# Shaping a minibinder against a DUF2017 protein

The target is a DUF2017 domain-containing protein from Actinomycetes. Its site is a mostly helical surface where tryptophan, leucine and methionine side chains lie among charged groups.

Target sequence: MFDDPATRDPYAGAVTWDRAGDARIAVLYPPYIPLVRTHLNGLRALVERRLSEPAGQGSDPRLALLVERMRETTSEPQLEPEVLSEVRTRLDWALSVLPEHGGVLELHTPMHQWWWGRALLDVCTAITALLGAWLRGEAVDGQHCPDDATWWMWMAQMRWLDAQFVEPLKPG

Starting minibinder, 80 residues: MKNLTIEEVKEAYDEFLESNEDIREAMEDEDIKDKIESTFDFFYEHNKDELEESDDPDDLIAFLKMLQDYAKKMVELLLL

Folding the sequences together gives this model.
Amino acid sequence: MFDDPATRDPYAGAVTWDRAGDARIAVLYPPYIPLVRTHLNGLRALVERRLSEPAGQGSDPRLALLVERMRETTSEPQLEPEVLSEVRTRLDWALSVLPEHGGVLELHTPMHQWWWGRALLDVCTAITALLGAWLRGEAVDGQHCPDDATWWMWMAQMRWLDAQFVEPLKPG
Amino acid sequence: MKNLTIEEVKEAYDEFLESNEDIREAMEDEDIKDKIESTFDFFYEHNKDELEESDDPDDLIAFLKMLQDYAKKMVELLLL
Repeated sequence: MFDDPATRDPYAGAVTWDRAGDARIAVLYPPYIPLVRTHLNGLRALVERRLSEPAGQGSDPRLALLVERMRETTSEPQLEPEVLSEVRTRLDWALSVLPEHGGVLELHTPMHQWWWGRALLDVCTAITALLGAWLRGEAVDGQHCPDDATWWMWMAQMRWLDAQFVEPLKPG
Repeated sequence: MKNLTIEEVKEAYDEFLESNEDIREAMEDEDIKDKIESTFDFFYEHNKDELEESDDPDDLIAFLKMLQDYAKKMVELLLL
């Protein structure tokens, strides 16, 4: 089931969604849990570092895109620290409910489903900015893309996270 | 109808790249061209065992569609 060849991505089929009343239940193939955890932790660390910096510091394109996407959904300007604090809160929660070694992710309420989907959407947004910057030959956090294989693996992982966690949980 | 082969997938991918105006324009940059063209080799290598074992022609069609989607996504990312 988790290795369904019809999906053709190396990560495809690793998550199976089911419903139980209002709850959504995901069965996660254990080798992909560290992948999800790494992405959640990576964005959390980036956000935490930025929140710890003095105001007016330079931008990271990953954080800039997150703030831009939030501003597109509101008529009132949100300050960057307010946006990033909300992002951090959802990431902390997502990390707290991600199974440690395998098993079942239970999203008991529509609110939990929204929080999980949004946390992973924020991860995908940051990866999108990273990939775009690297494709243009730009450094992110002082790092250029090391090689094509790295770029494609980030793209594949972003597509997988979106397909497994963002798309299925979109409000409907 | 005939089953699609991996060689036919490569040919169809190359034709798709040439038929899409936005992709052709992006490929005028030699570095972008190399990356878009390497998509086939990268994903074939990572899916080789499954693709070679499959008798289902829908698997090769899905593989081709994946390659096309990645190429289109790459062009989209150039606009960020």

Binder helices 3 and 4 face target L135, W151, W152 and M155. Each candidate is compared with the parent, the best design so far. All structures and binding effects described here are computed, and none is measured in a laboratory.

## The L135 patch and the target's N terminus

Binder L78, on helix 4, rests against target L135. What does L78F do?

Prediction: The candidate ranks far higher and becomes the parent. F78 keeps L135 and adds packing and a backbone hydrogen bond with target R136. The larger ring may cover this patch better, though the pose also shifts, bringing binder N47 to target F2 and D3.

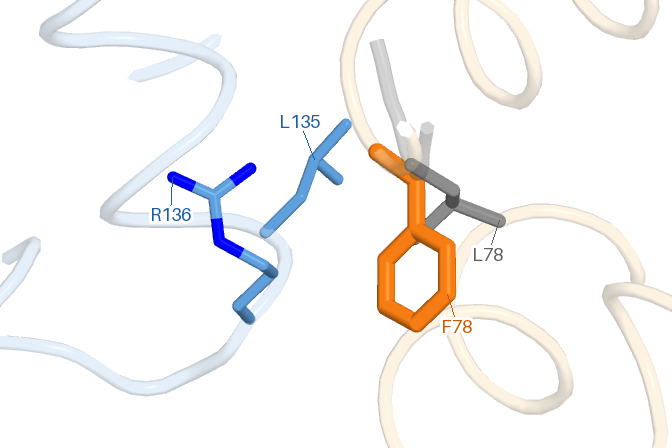
L78F beside target L135 and R136, with the old side chain gray, the new one orange and target residues blue. In every panel, a dashed line is a polar contact in that particular model; the text follows the consensus of the predictions, so the two can differ.

Binder E50, on helix 3, touches target F2 and hydrogen-bonds to the backbone of D3. How does E50F fare?

Prediction: Its rank is about the same, and the parent stays. F50 lies against target M1 and F2, so added packing may offset the lost hydrogen bond.

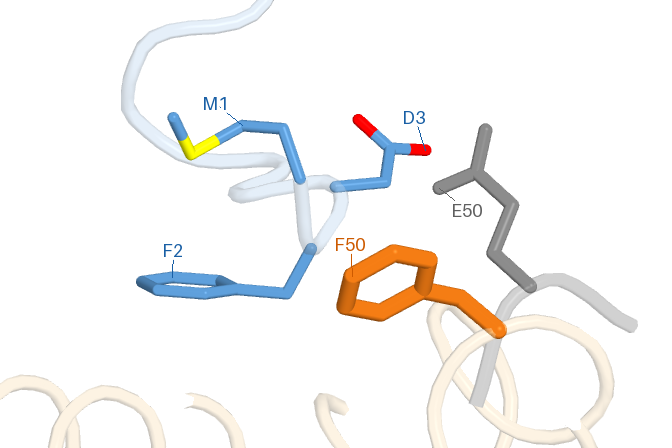
E50F with target M1, F2 and D3.

On helix 4, binder L77 contacts target T128, L131, L135 and W151, and its backbone bonds to R136. What follows from L77V?

Prediction: This is a far poorer predicted binder. In a shifted pose, V77 meets only target L131 and M155. Valine is probably too short to span this largely nonpolar patch.

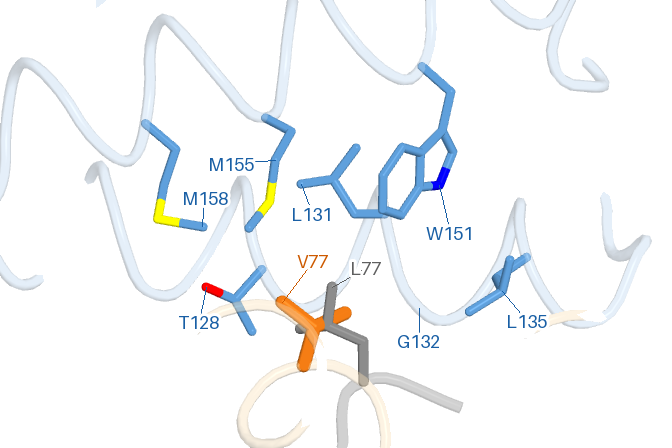
L77V among target T128, L131, L135, W151 and M155.

## Around target W152

Binder F43, on helix 3, sits against target P5 and W152. Where does F43Y rank?

Prediction: It ranks far lower. Y43 keeps W152 but loses P5, and binder L80 loses a backbone hydrogen bond to target R136. The added hydroxyl may be unwelcome between nonpolar neighbours.

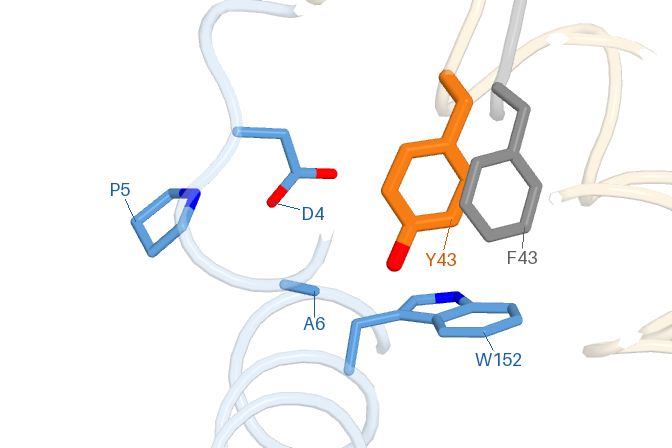
F43Y near target P5 and W152.

Binder H46, on helix 3, has no steady partner, while M74, on helix 4, contacts target L135, W151 and W152. What comes of H46Y+M74V?

Prediction: The pair ranks lower. Y46 grazes target T7, and V74 keeps both tryptophans but loses L135. Valine's shorter reach may contribute, but the two effects cannot be separated here.

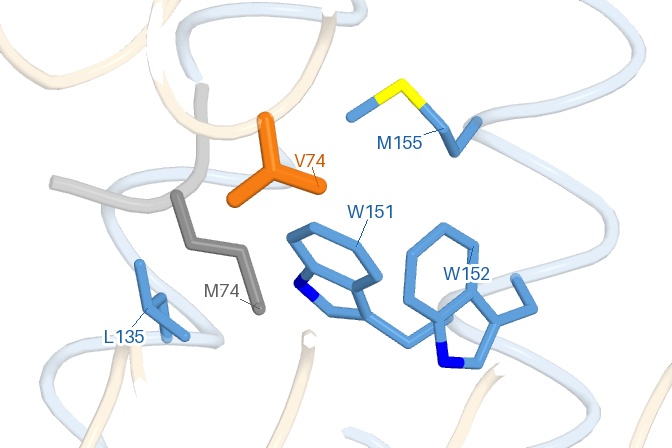
M74V with target L135, W151, W152 and M155.

Binder M74 therefore still lies against target L135, W151 and W152. How about M74F?

Prediction: The candidate falls far below the parent and has no reliable modelled pose. A rigid ring may not fit where flexible methionine does.

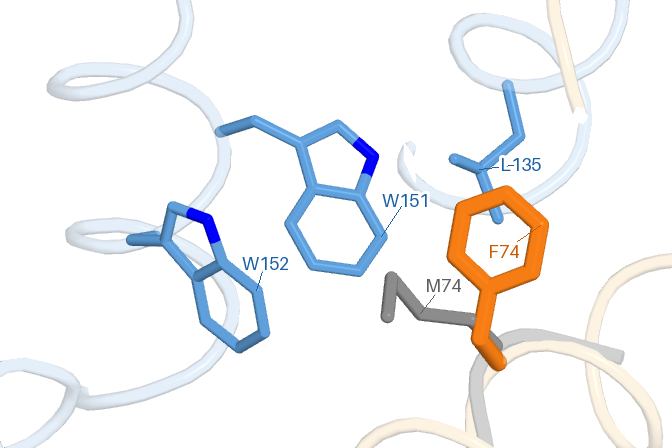
M74F laid onto the parent's pose, beside target L135, W151 and W152.

Binder T39, on helix 3, only brushes target W152. What does T39G bring?

Prediction: A far better predicted binder results, and T39G joins L78F in the parent. G39 also only brushes W152, but the pose shifts: binder S38 meets W152, and binder D31 and I32 meet target L135. Although glycine usually costs helix stability, removing the side chain seems to let this helix settle against the tryptophan.

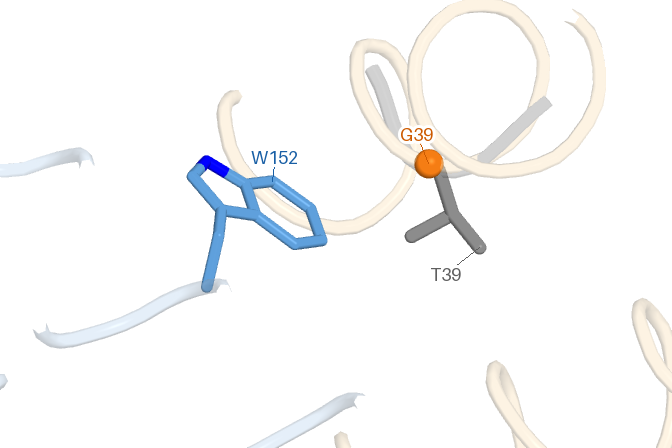
T39G at target W152, with the old binder laid onto the new pose.

Binder F42, on helix 3, now contacts target W152 and A156. Binder E76, on helix 4, touches target T128 and forms a salt bridge with R69. How does F42H+E76D compare?

Prediction: It ranks much lower. The pose moves, H42 retains only W152, and D76 scarcely reaches R69 or T128. The more polar ring, the shorter acid or both could be responsible.

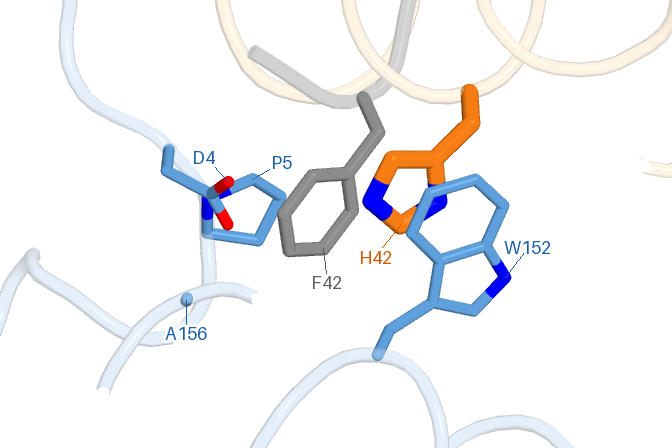
F42H with target D4, P5, W152 and A156.

In this parent, binder H46 leans on target R8. What does H46Y do alone?

Prediction: Predicted binding is far poorer. Y46 contacts target P10 instead, and binder M66 loses target Y11. The bigger ring may disturb the fit along the target's N-terminal stretch. Because the parent has changed, this does not settle its role in H46Y+M74V.

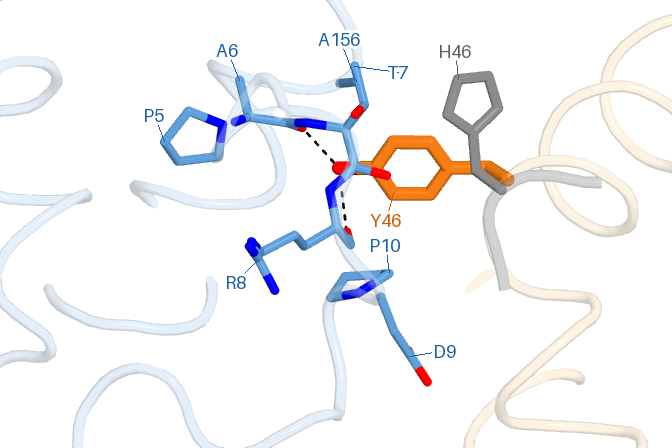
H46Y near target R8, D9 and P10.

## The binder's C-terminal end and the middle of helix 3

Binder L77 contacts target T128, L131 and W151, while binder F78 has no steady contact in the current pose. Where does L77I+F78A land?

Prediction: It ranks higher, so the parent now carries T39G+L77I+F78A. I77 lightly touches target T128, L131, G132, L135, R136 and M155, and A78 has no steady partner. These contacts do not explain the gain, and neither edit can be credited alone. The ring at 78 appears dispensable in this setting.

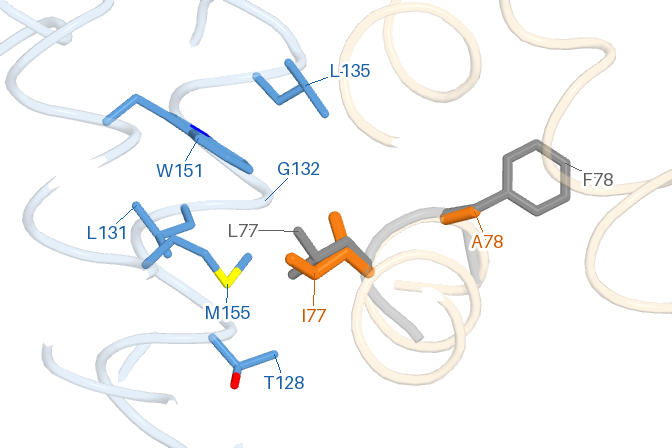
L77I+F78A facing target T128, L131, G132, L135, W151 and M155.

Binder F42 lies against target W152 and A156, and binder E50 skims target Y11. What is the effect of F42L+E50M?

Prediction: The candidate is a poorer predicted binder. L42 keeps only W152, and M50 makes no lasting contact. Like histidine earlier, leucine misses A156, which suggests that phenylalanine bridges the two residues better, although neither candidate isolates position 42.

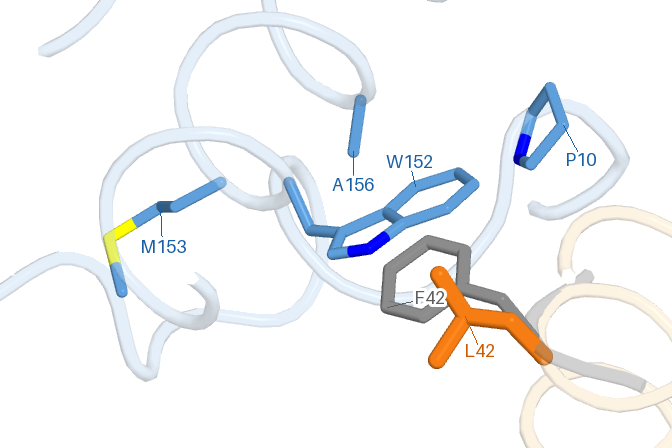
F42L with target P10, W152, M153 and A156.

Binder F43 now rests on target A156, and binder I77 skims the patch around target L131. What happens with F43V+I77N?

Prediction: The rank drops sharply, and no dependable pose emerges. Losing an aromatic ring and putting an amide on a mostly nonpolar patch are both plausible causes.

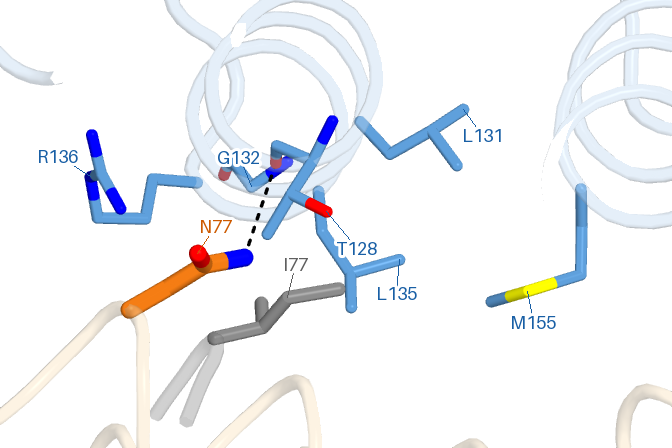
I77N with target T128, L131, L135 and M155.

Binder G39 makes only glancing contact with target W152. How does G39I fare?

Prediction: It ranks far lower. I39 does press against W152, but the pose shifts, and binder D31, I32 and S38 lose the contacts that came with glycine. Like threonine, isoleucine probably props the helix away, gaining a local contact at its neighbours' expense.

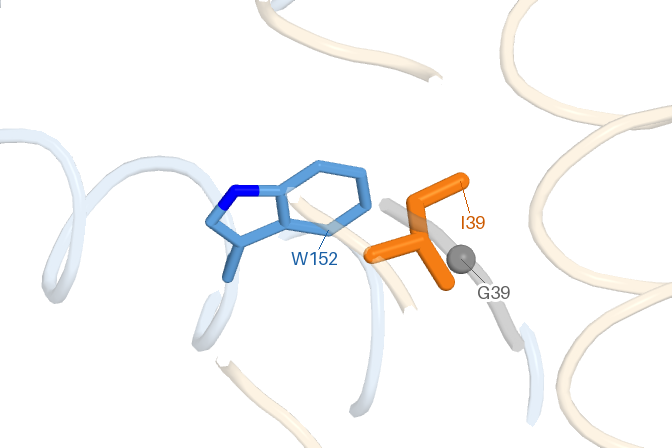
G39I beside target W152.

Binder F43 touches target A156, and the binder's terminal loop residue, L80, touches target L65 and T128. What does F43K+L80D yield?

Prediction: The result is a much poorer predicted binder. K43 hydrogen-bonds to the backbone of target A6, and D80 forms a salt bridge with target R69. The pose shifts, costing helix 3 contacts with L135 and W152. The new polar links apparently cannot replace nonpolar packing, though each edit's share is unknown.

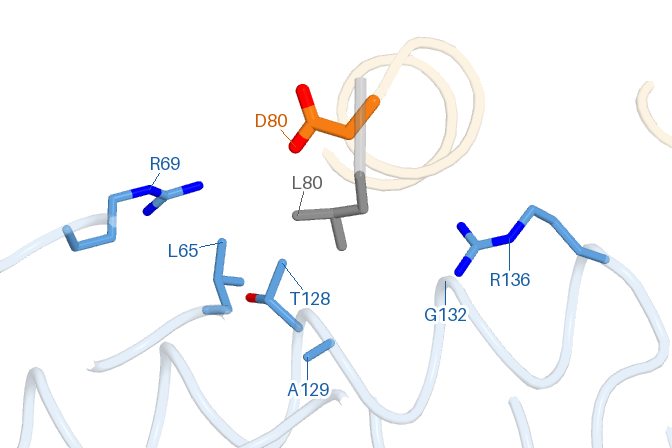
L80D near target L65, R69 and T128.

## Charged side chains along the interface

Binder D31, on helix 3, lies against target L135. What does D31N change?

Prediction: The rank is essentially unchanged, and the parent is kept. The similarly sized N31 makes the same contact, suggesting that charge matters little here.

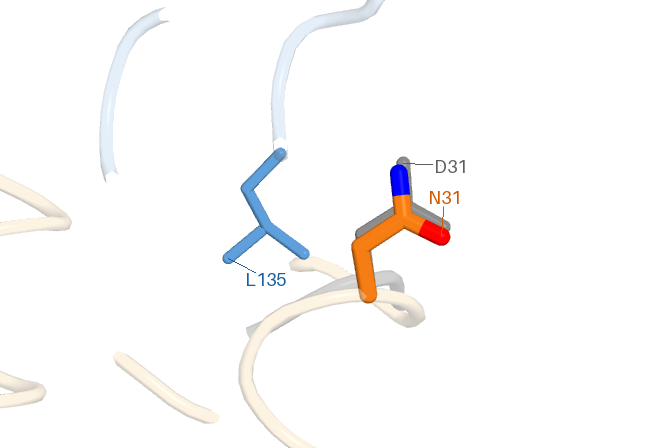
D31N beside target L135.

Binder K73, on helix 4, hydrogen-bonds to target T128 and runs along M155, M158 and R159, close to that arginine's positive charge. How does K73Y compare?

Prediction: It ranks lower. Y73 contacts target M158 and R159 and hydrogen-bonds to D162, but gives up T128 and M155. Those losses seem to outweigh any relief from charge repulsion.

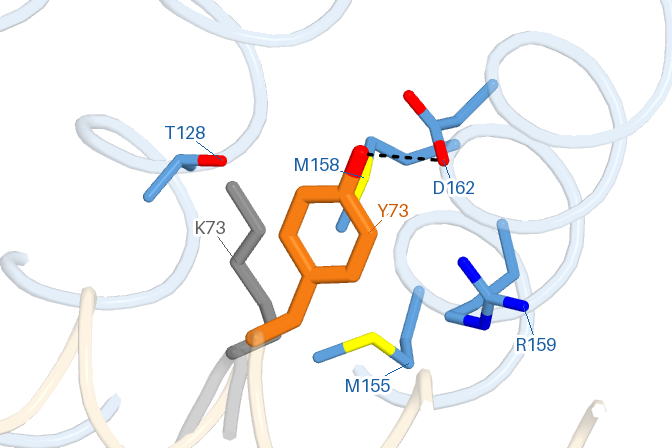
K73Y among target T128, M155, M158, R159 and D162.

Binder K35, on helix 3, touches target L135, W151 and W152 and forms a salt bridge with D148. What follows from K35V?

Prediction: This candidate ranks far below the parent, and its placement on the target is uncertain. Lysine likely serves twice, packing with its long carbon chain and pairing with its charged tip. Valine has neither the reach nor the charge.

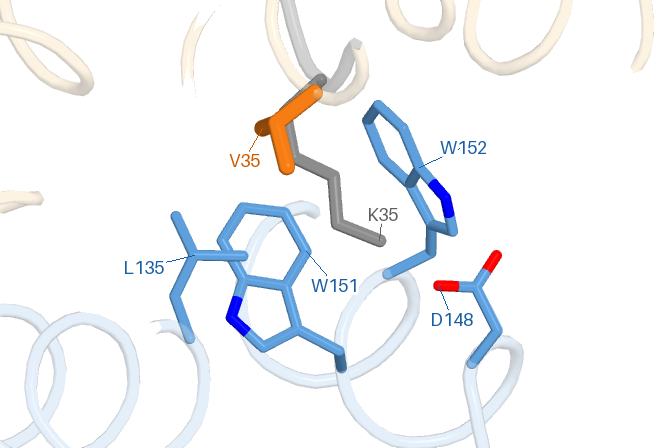
K35V laid onto the parent's pose, with target L135, D148, W151 and W152.

Binder E50 still only grazes target Y11. Where does E50L rank?

Prediction: It comes out about level and is not carried forward. L50 touches target D9. Together with E50F, this suggests a tolerant position at the edge of the interface.

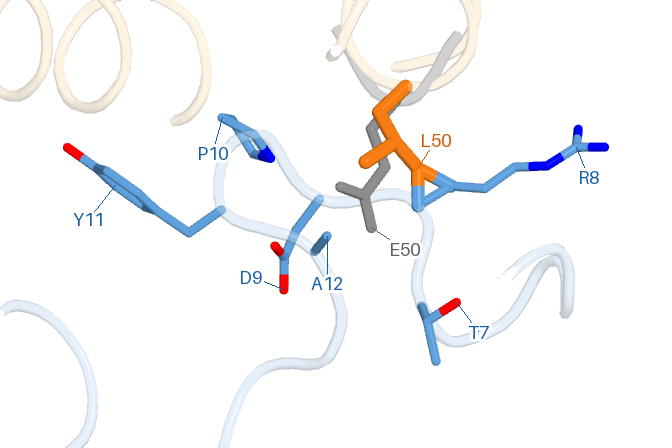
E50L near target D9, P10 and Y11.

## What this target wants from a binder

The best design overall is T39G+L77I+F78A, or T39G+L77I+L78A relative to the start. It ranks far higher than the starting design, and its interface is predicted with confidence.

Final sequence: MKNLTIEEVKEAYDEFLESNEDIREAMEDEDIKDKIESGFDFFYEHNKDELEESDDPDDLIAFLKMLQDYAKKMVEIALL

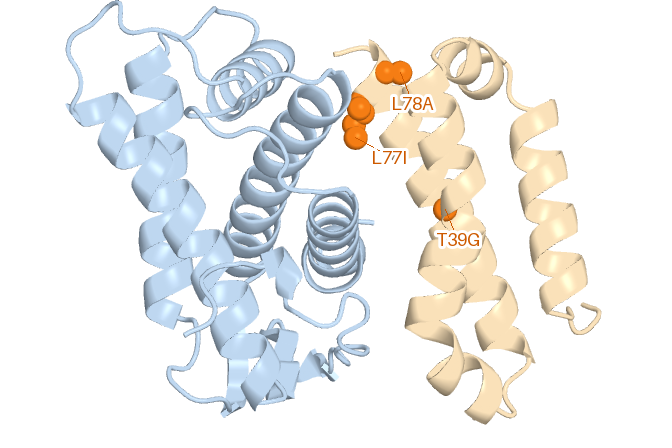
The whole final complex, with the target pale blue, the binder pale orange and side chains that differ from the start as orange spheres.

On binder helix 3, the predictions favor a close fit against target L135 and W152. That means glycine at 39, which seems to let D31, I32 and S38 make contact, and a long, positive side chain at 35 that crosses the target's tryptophans to D148. Phenylalanine is favored at 43 and probably at 42, where the evidence comes only from paired edits.

On helix 4, they favor lysine at 73 for target T128 and M155, flexible methionine at 74 against W151, and a leucine-sized nonpolar residue at 77. Binder E76, paired with target R69, and L80, against target L65 and T128, look worth keeping, though neither is edited alone. Position 78 depends on context: phenylalanine helps where it reaches the target, while alanine serves alongside I77 in the later pose. Binder positions 31 and 50 allow some latitude.

The predictions argue against threonine or isoleucine at 39, valine at 35 or 77, tyrosine at 43, 46 or 73, and phenylalanine at 74. They also suggest judging any new contact by what it displaces elsewhere in the interface.